Notebook: a nanobody against bacterial 30S ribosomal protein S9

The target was 30S ribosomal protein S9, from bacteria: MAIQQNYGTGRRKTSAARVFLRKGSGAIEVNGKTLEQFFGRETSRMIVRQPLELTQSADKFDIKVTVAGGGITGQAGAIRLGIARALIEYDETLKQPLRKAGFVTRDAREVERLNLVS

The starting binder was a nanobody, numbered here sequentially along the chain: QVQLQESGGGLVQAGGSLRLSCAVSGSGFRILGMDWYRQAPGKQRELVASLDSDGDTNYADSVKGRFTITRDNAKNTVYLQMNSLKPEDTAVYYCHAIVRYRSEGRLADQYWGQGTQVTVSS

Structure prediction before any mutation:
Amino acid sequence: MAIQQNYGTGRRKTSAARVFLRKGSGAIEVNGKTLEQFFGRETSRMIVRQPLELTQSADKFDIKVTVAGGGITGQAGAIRLGIARALIEYDETLKQPLRKAGFVTRDAREVERLNLVS
Amino acid sequence: QVQLQESGGGLVQAGGSLRLSCAVSGSGFRILGMDWYRQAPGKQRELVASLDSDGDTNYADSVKGRFTITRDNAKNTVYLQMNSLKPEDTAVYYCHAIVRYRSEGRLADQYWGQGTQVTVSS
């Protein structure tokens, strides 16, 4: 069967992140680097991990992120939002706790999408 | 299932322009995002331009101001307009799509085109 993965996006300031979530062992890759290689600051790494810790998912997924634009703080926030959105795509029951914690602000499912090929 | 067909590559002089096209075919899915990547000989594949489902775009710094990604929903086609081309833009350009099939709930899949060669001569 196809590899199961969920997709989320996040923006903060001028930073944009694309996040792919797959079942796995907790590996996080950002732009081809480990989380520790990409973010030298522990606070940035903690921000990225917040939605995973809240949902007790830190060891359940392998996560690939492409992030562009902005500075380190904006990038960490964009990734956090993207991860939160991908988690909601995986399990919609996670939406309420993630919103209450402030990790996700708006459901992008209501935004018009590309509708190529019926 | 999704199929992506690139076209529009070729040989062009430095300073020239090309427009790449990516025709999307298949049924039973919704497009969540479309991208252009490129891979030069001996280098890793790199993101060139992206287009999200809400219409937001992003570009690699090396192409900002010169390349533009657009879509034509009536033709099921995404374009990369490449202006002010440089020899450094020489690469195989790949179309990439992120899709959601109706049958797979909220899962997302990725698809790649076969690539189209762009060669910029000095």

Nothing in these notes was made or tested at the bench; the structures and the effects on binding are all computed predictions.

The first candidate carried a single replacement, D52S, in CDR2, the second of the nanobody's three binding loops. It was predicted to bind worse than the parent, which at this point was the starting design. In the parent, D52 formed a salt bridge with the target's R18. Serine has no charge to offer an arginine, which probably accounts for at least part of the loss. The model found no reliable placement for the candidate, so its new contacts could not be read. The parent was kept.

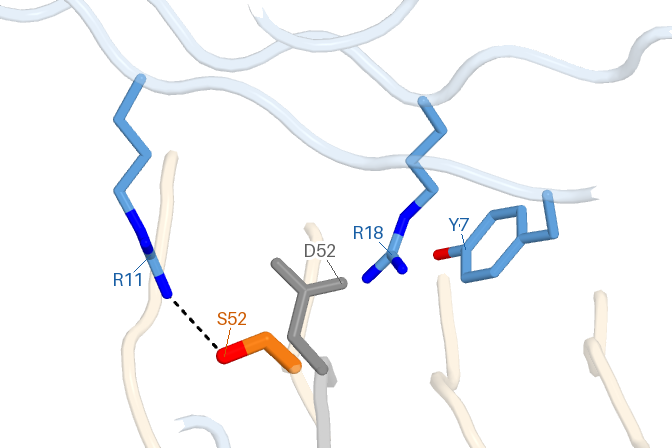
Close-up of D52S near target residues Y7, R11 and R18, with the old side chain in gray, the new one in orange and the target in blue. Here and below, any dashes link polar atoms that lie close in one sampled model; the text counts only contacts that most of the models share.

The next candidate paired G33N in CDR1 with N58D in CDR2. The calculation disfavored it, and the starting design remained the parent. Neither original residue did much at the interface: G33 lay close to the target's R18 and L114, and N58 close to R11 and A16, both with only slight contact. The candidate had no trustworthy placement to compare. Asparagine is much bulkier than glycine, so crowding at position 33 is one possible cause, but the two replacements were not separated.

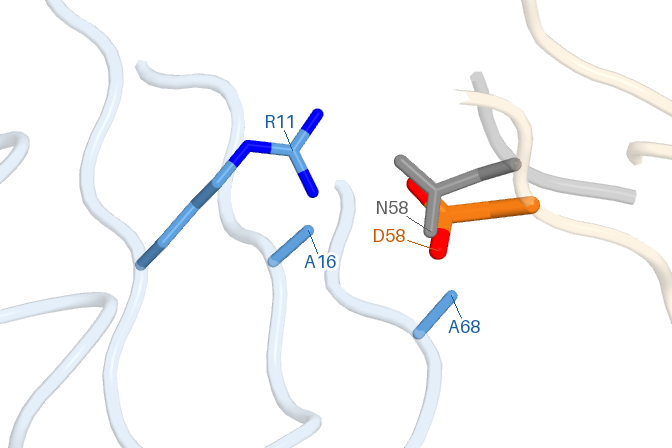
Close-up of N58D, with target residues R11, A16 and A68.

R30W/M34F followed, both in CDR1. The pair was predicted to be tolerated, with binding about equal to the parent's. R30 had only grazed the target's L114 and N115, whereas W30 lay against L114 and L116, as a large aromatic side chain can. F34 stayed near R18 with as little contact as M34 had made. Backbone hydrogen bonds also appeared from G28 and F29 to V117 and from I31 to N115. The contacts do not explain why these additions brought no gain. The replacements were not carried forward.

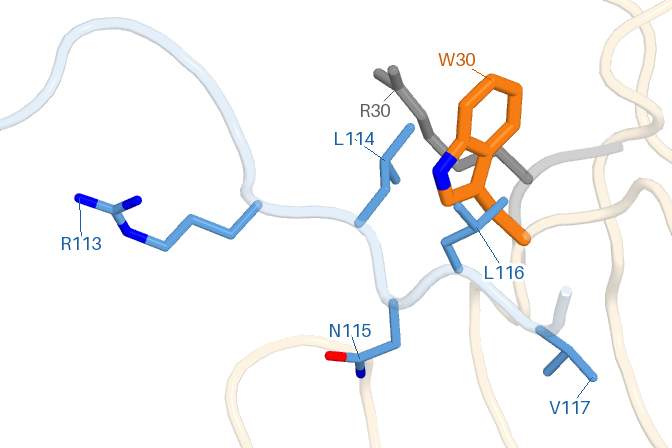
Close-up of R30W, with target residues R113, L114, N115, L116 and V117.

L32T/S53D changed one residue in CDR1 and one in CDR2. This candidate was predicted to bind worse, and the parent stood. L32 had rested against the target's Y7, while S53 had touched R113 and L114 only lightly. Threonine is smaller and more polar than leucine, so it probably suits the aromatic Y7 less well. The part played by S53D is unknown, because the two were tried together and the model did not settle on a binding position.

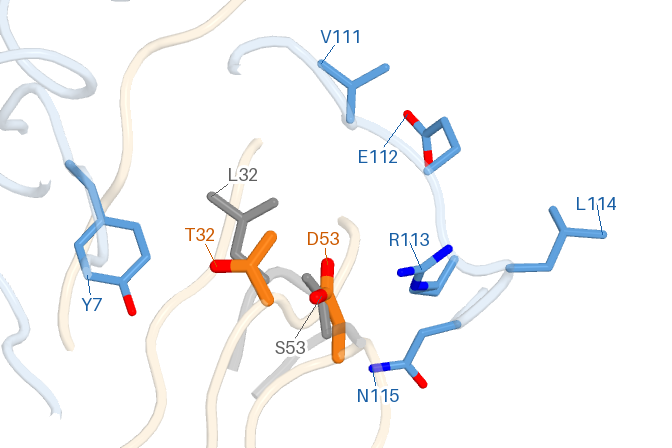
Close-up of L32T and S53D, with target residues Y7, V111, E112, R113, L114 and N115.

N58A/I98V combined a CDR2 replacement with one in CDR3. It was predicted to bind far better, and it became the new parent. N58 had made little contact with R11 and A16; A58 settled against the target's A68, and the neighboring Y59 gained a backbone-to-backbone hydrogen bond with G69. At position 98, isoleucine had touched Y7, R18 and F20, while the smaller valine kept Y7 and F20. A small apolar side chain beside A68 is a plausible source of some of the gain, though the pair does not show how much each replacement gave.

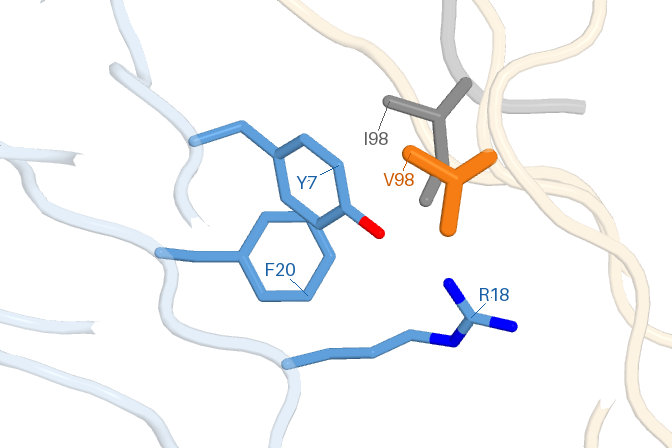
Close-up of I98V, with target residues Y7, R18 and F20.

L51I/V98I came next, with the second replacement restoring the original isoleucine in CDR3. The calculation disfavored the pair, so the parent kept A58 and V98. I51 still made the backbone hydrogen bond to the side chain of R18 that L51 had made, and I98 regained its contact with R18 beside Y7 and F20. More contact therefore did not mean better predicted binding. The whole binder also shifted in the model, perhaps because the larger isoleucine fitted less easily, but L51I may have contributed.

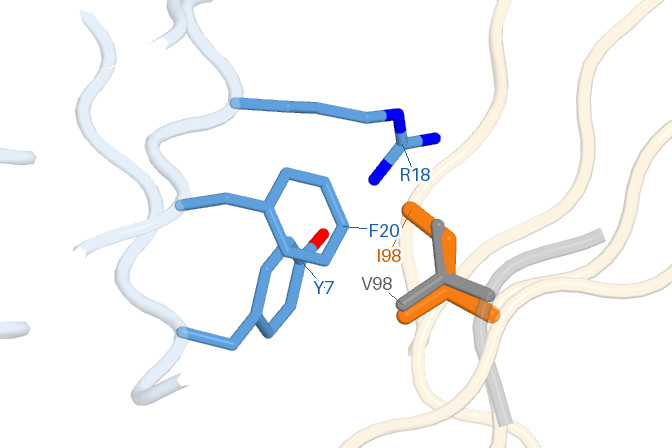
Close-up of V98I, with target residues Y7, R18 and F20.

F29L/L51P altered CDR1 and CDR2 together. The candidate was predicted to bind far worse, and the parent was unchanged. F29 had been only lightly in touch with the target's V117 and S118, while L51 held R18 through its backbone. Proline restricts the backbone, the very part of L51 that made this bond, so L51P may have done much of the harm. With no dependable placement and two replacements at once, that remains a guess.

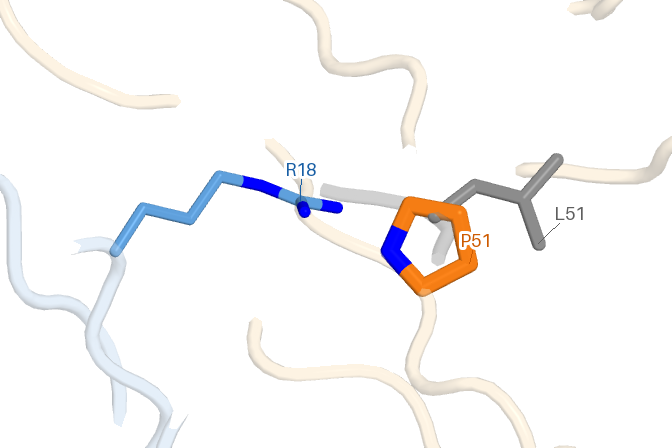
Close-up of L51P, with target residue R18.

D56G/E104Q took one negative charge out of CDR2 and another out of CDR3. It was predicted to bind better, and both replacements were carried forward. D56 had lain against the target's R11; G56 was left with only a slight touch there. E104 had made no lasting contact, and Q104 came just within reach of Q4. Losing an acid beside an arginine would normally be expected to cost something, so the contacts do not explain this gain, nor do they show which replacement produced it.

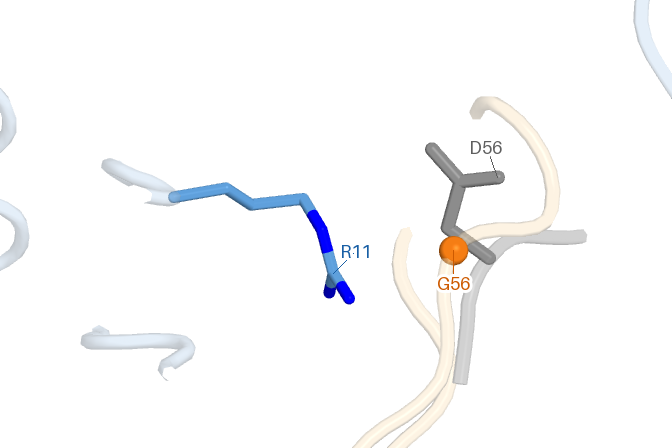
Close-up of D56G, with target residue R11.

I31Y/G56Q was tried on that new parent. The pair was predicted to be severely damaging, and the parent stayed as it was. On paper the contacts improved. Y31 lay against N115 and V117 and formed a backbone-to-backbone hydrogen bond with N115, where I31 had only touched L116. Q56 bonded to R11, and R30 gained a salt bridge with E112. The one listed loss was D109's contact with A2. Tyrosine is larger and more polar than isoleucine, which may suit this apolar spot poorly, but G56Q was changed at the same time.

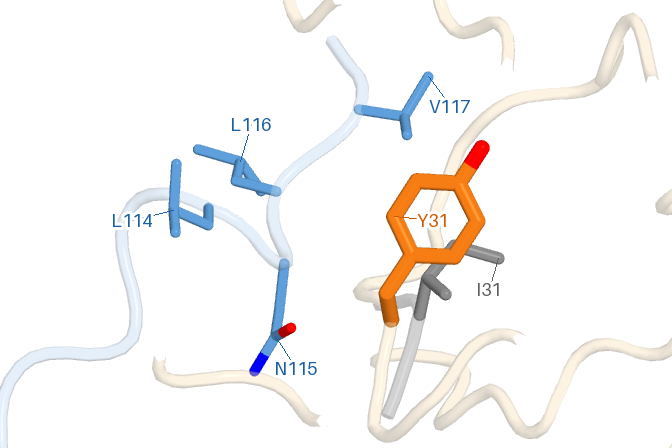
Close-up of I31Y, with target residues L114, N115, L116 and V117.

L107Y/A108G changed two neighbors in CDR3. The calculation strongly disfavored it, and the parent was retained. L107 had lain across the target's Q4, Q5 and N6; Y107 only brushed Q5. A108 had paired with Q5 backbone to backbone and rested on Y7, whereas G108 kept just a backbone hydrogen bond to the side chain of Q5. Farther off, L47 lost A68 and R106 lost its salt bridge with E89. The bulkier tyrosine probably could not take leucine's place, although glycine at 108 may also have mattered.

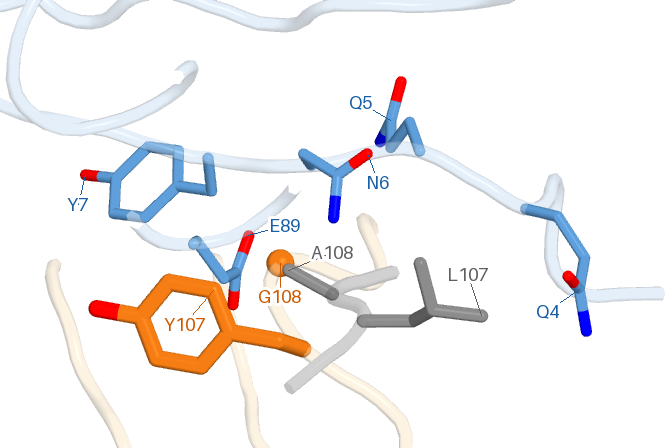
Close-up of L107Y and A108G, with target residues Q4, Q5, N6, Y7 and E89.

R100H/L107Q was the next CDR3 pair. It, too, was predicted to bind far worse, leaving the parent in place. R100 had formed a salt bridge with the target's E89, and H100 held no lasting contact. Q107 kept Q4 but gave up Q5 and N6. A108 gained a backbone hydrogen bond to the side chain of Q5, while D109 lost its contact with A2. Histidine is usually neutral, so it makes a weaker partner for a glutamate than arginine does; the share due to L107Q cannot be told apart.

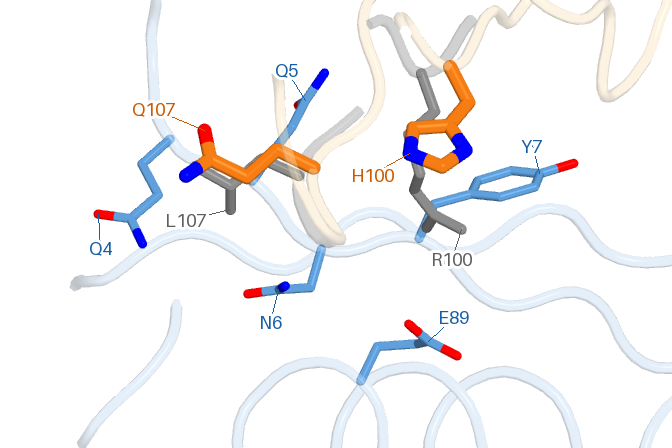
Close-up of R100H and L107Q, with target residues Q4, Q5, N6, Y7 and E89.

D109G was tested alone, also in CDR3. It was predicted to be strongly advantageous and became the new parent. D109 had lain against the target's A2. G109 made only slight contact with A2, I3 and Q4, and elsewhere R30 gained a salt bridge with E112. Because nothing else was changed, the predicted gain belongs to this replacement. Removing a charged side chain from beside the apolar A2 may be the reason, though the direct contacts themselves became lighter.

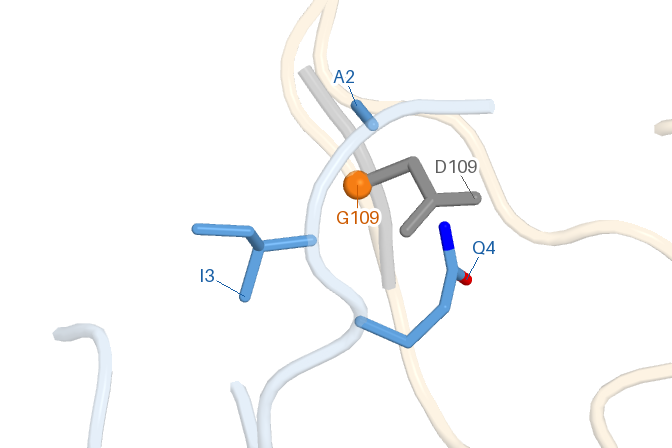
Close-up of D109G, with target residues A2, I3 and Q4.

G28R placed a long, positively charged side chain in CDR1. It was predicted to be tolerated, with no real change in binding, and was not carried forward. G28 had just reached the target's S118; R28 found no steady partner there, and I31 lost its contact with L116. With no acidic residue in contact, the added charge probably had little to work with.

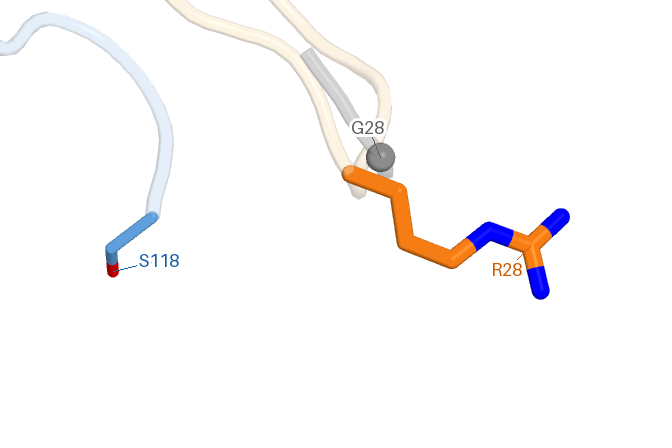
Close-up of G28R, with target residue S118.

G26Y, at the start of CDR1, was predicted to bind worse, and the parent stood. G26 had made only slight contact with the target's V117, and Y26 made no lasting contact at all. Two contacts elsewhere disappeared, M34 with L116 and Q104 with Q4. A large ring in place of glycine may have disturbed the loop, an inference from size alone.

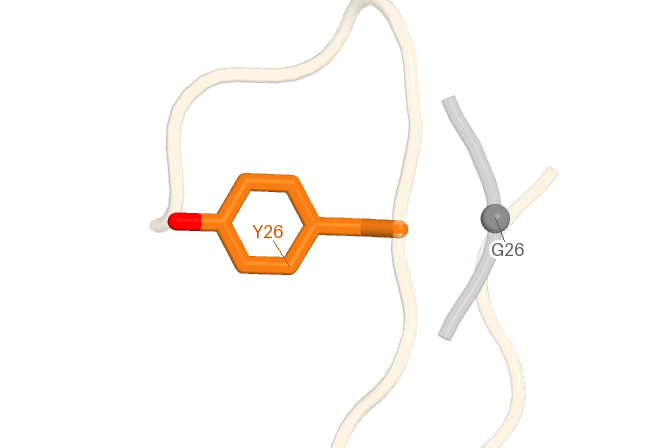
Close-up of G26Y; no target residue is close enough to be drawn.

R102I/L107F returned to CDR3. The calculation strongly disfavored this candidate, and the parent was kept. R102's side chain had bonded to the backbone of the target's S118, and I102 held nothing. F107 stayed against Q4 and Q5 but lost N6. A108 gained a backbone hydrogen bond to the side chain of Q5, while Q104 lost Q4 and Y111 lost A2. Phenylalanine is as apolar as leucine but larger, so size may be what counted at 107; R102I could equally have contributed.

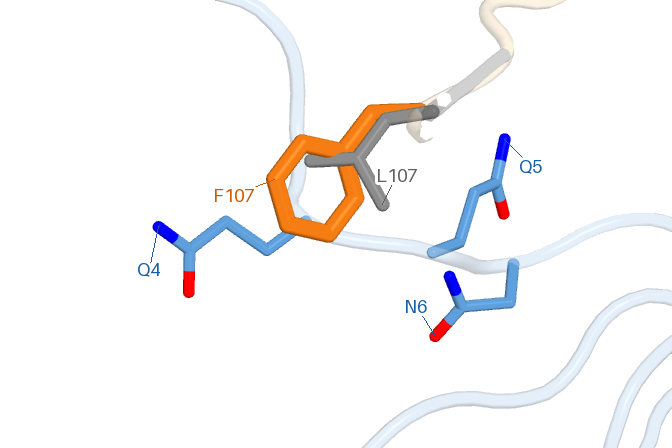
Close-up of L107F, with target residues Q4, Q5 and N6.

I31H/T57Y joined a CDR1 replacement to one in CDR2. It was predicted to bind far worse, and the parent did not change. I31 had been lying against the target's L114 and L116, and T57 had made a backbone hydrogen bond to the side chain of R11. No placement of the candidate was firm enough to interpret. Histidine is more polar than isoleucine and probably a poor match for two leucines, but the effect of T57Y is mixed in.

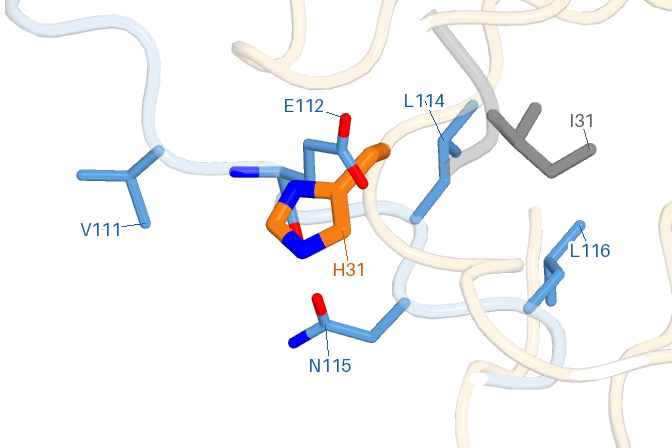
Close-up of I31H, laid onto the parent's pose, with target residues V111, E112, L114, N115 and L116.

V98H was a lone replacement in CDR3. It was predicted to be severely damaging, so V98 stayed in the parent. The valine had sat against the target's Y7 and F20; for histidine the model offered no placement worth reading. Histidine is both larger and more polar than valine, and either property could explain the loss beside these two aromatic residues.

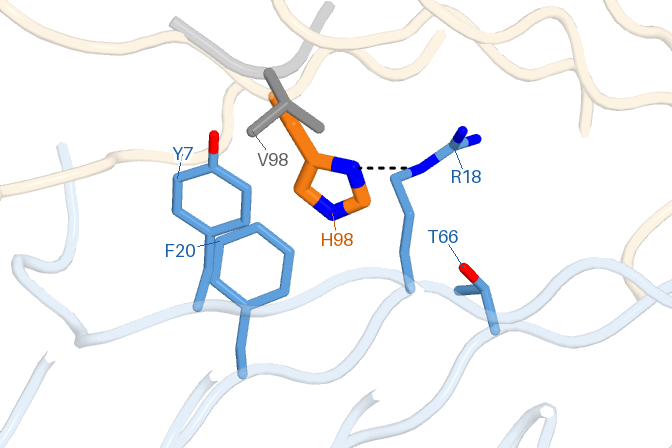
Close-up of V98H, with target residues Y7, R18, F20 and T66.

R30K/R102H replaced two arginines, one in CDR1 and one in CDR3. The pair was predicted to be tolerated, with binding about level with the parent's, and was not carried forward. Much contact was lost: R30's salt bridge with E112, R102's bond to the backbone of S118, M34's contact with L116, and the bonds from S53 and N73 to the backbone of R113. K30 only skimmed L116. The contacts do not explain such a small effect, unless these outer ones add little to predicted binding.

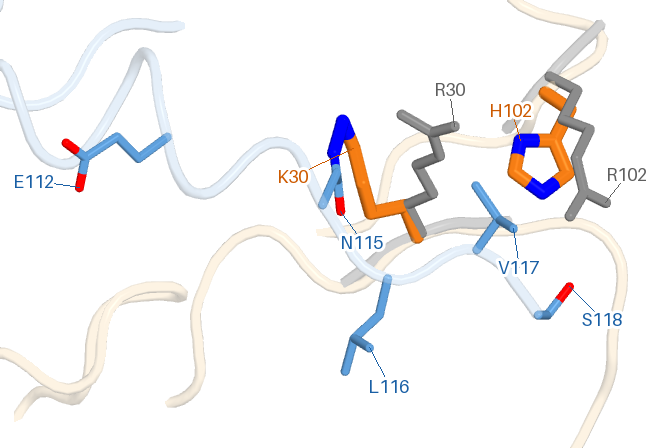
Close-up of R30K and R102H, with target residues E112, N115, L116, V117 and S118.

The best design overall was therefore the parent set by D109G. It differs from the start by D56G, N58A, I98V, E104Q and D109G, and it is predicted to bind far better: QVQLQESGGGLVQAGGSLRLSCAVSGSGFRILGMDWYRQAPGKQRELVASLDSDGGTAYADSVKGRFTITRDNAKNTVYLQMNSLKPEDTAVYYCHAVVRYRSQGRLAGQYWGQGTQVTVSS

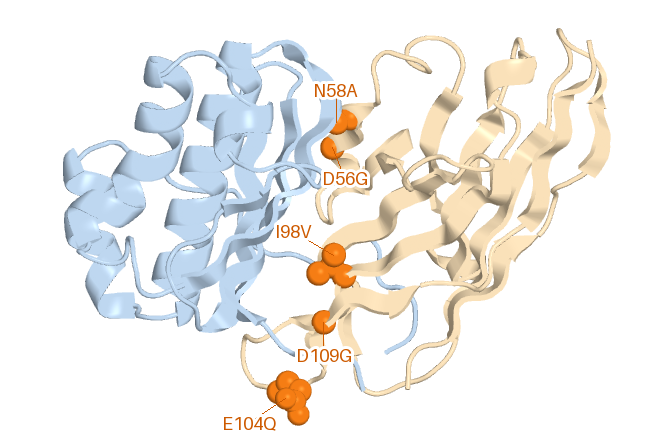
The whole final complex, with the target in pale blue, the binder in pale orange and the side chains that differ from the start as orange spheres.

What the predictions favor for this target is a close, mostly apolar fit, with charges placed where they have a partner. In CDR3, position 98 favors valine against the target's Y7 and F20; histidine alone was strongly disfavored, and isoleucine did worse alongside L51I. Position 107 appears to need leucine over Q4, Q5 and N6, since tyrosine, glutamine and phenylalanine all did far worse, though each had a companion. Position 109 favors glycine over aspartate, a result that stands on its own.

In CDR1, isoleucine at 31 suits L114 and L116, and leucine at 32 suits Y7; more polar replacements did worse at both, always in pairs. In CDR2, alanine at 58 fits beside A68, although its gain came together with I98V. D52 should keep its negative charge for R18, and R100 probably its positive charge for E89. L51 holds R18 through its backbone, so proline there looks risky.

Positions 28 and 30 seem more forgiving, and 102 accepted histidine alongside R30K. G26 is better left small. The predictions advise against bulky or polar side chains in the apolar spots, and against judging a replacement by the number of contacts it adds: I31Y/G56Q gained several and was predicted to bind far worse.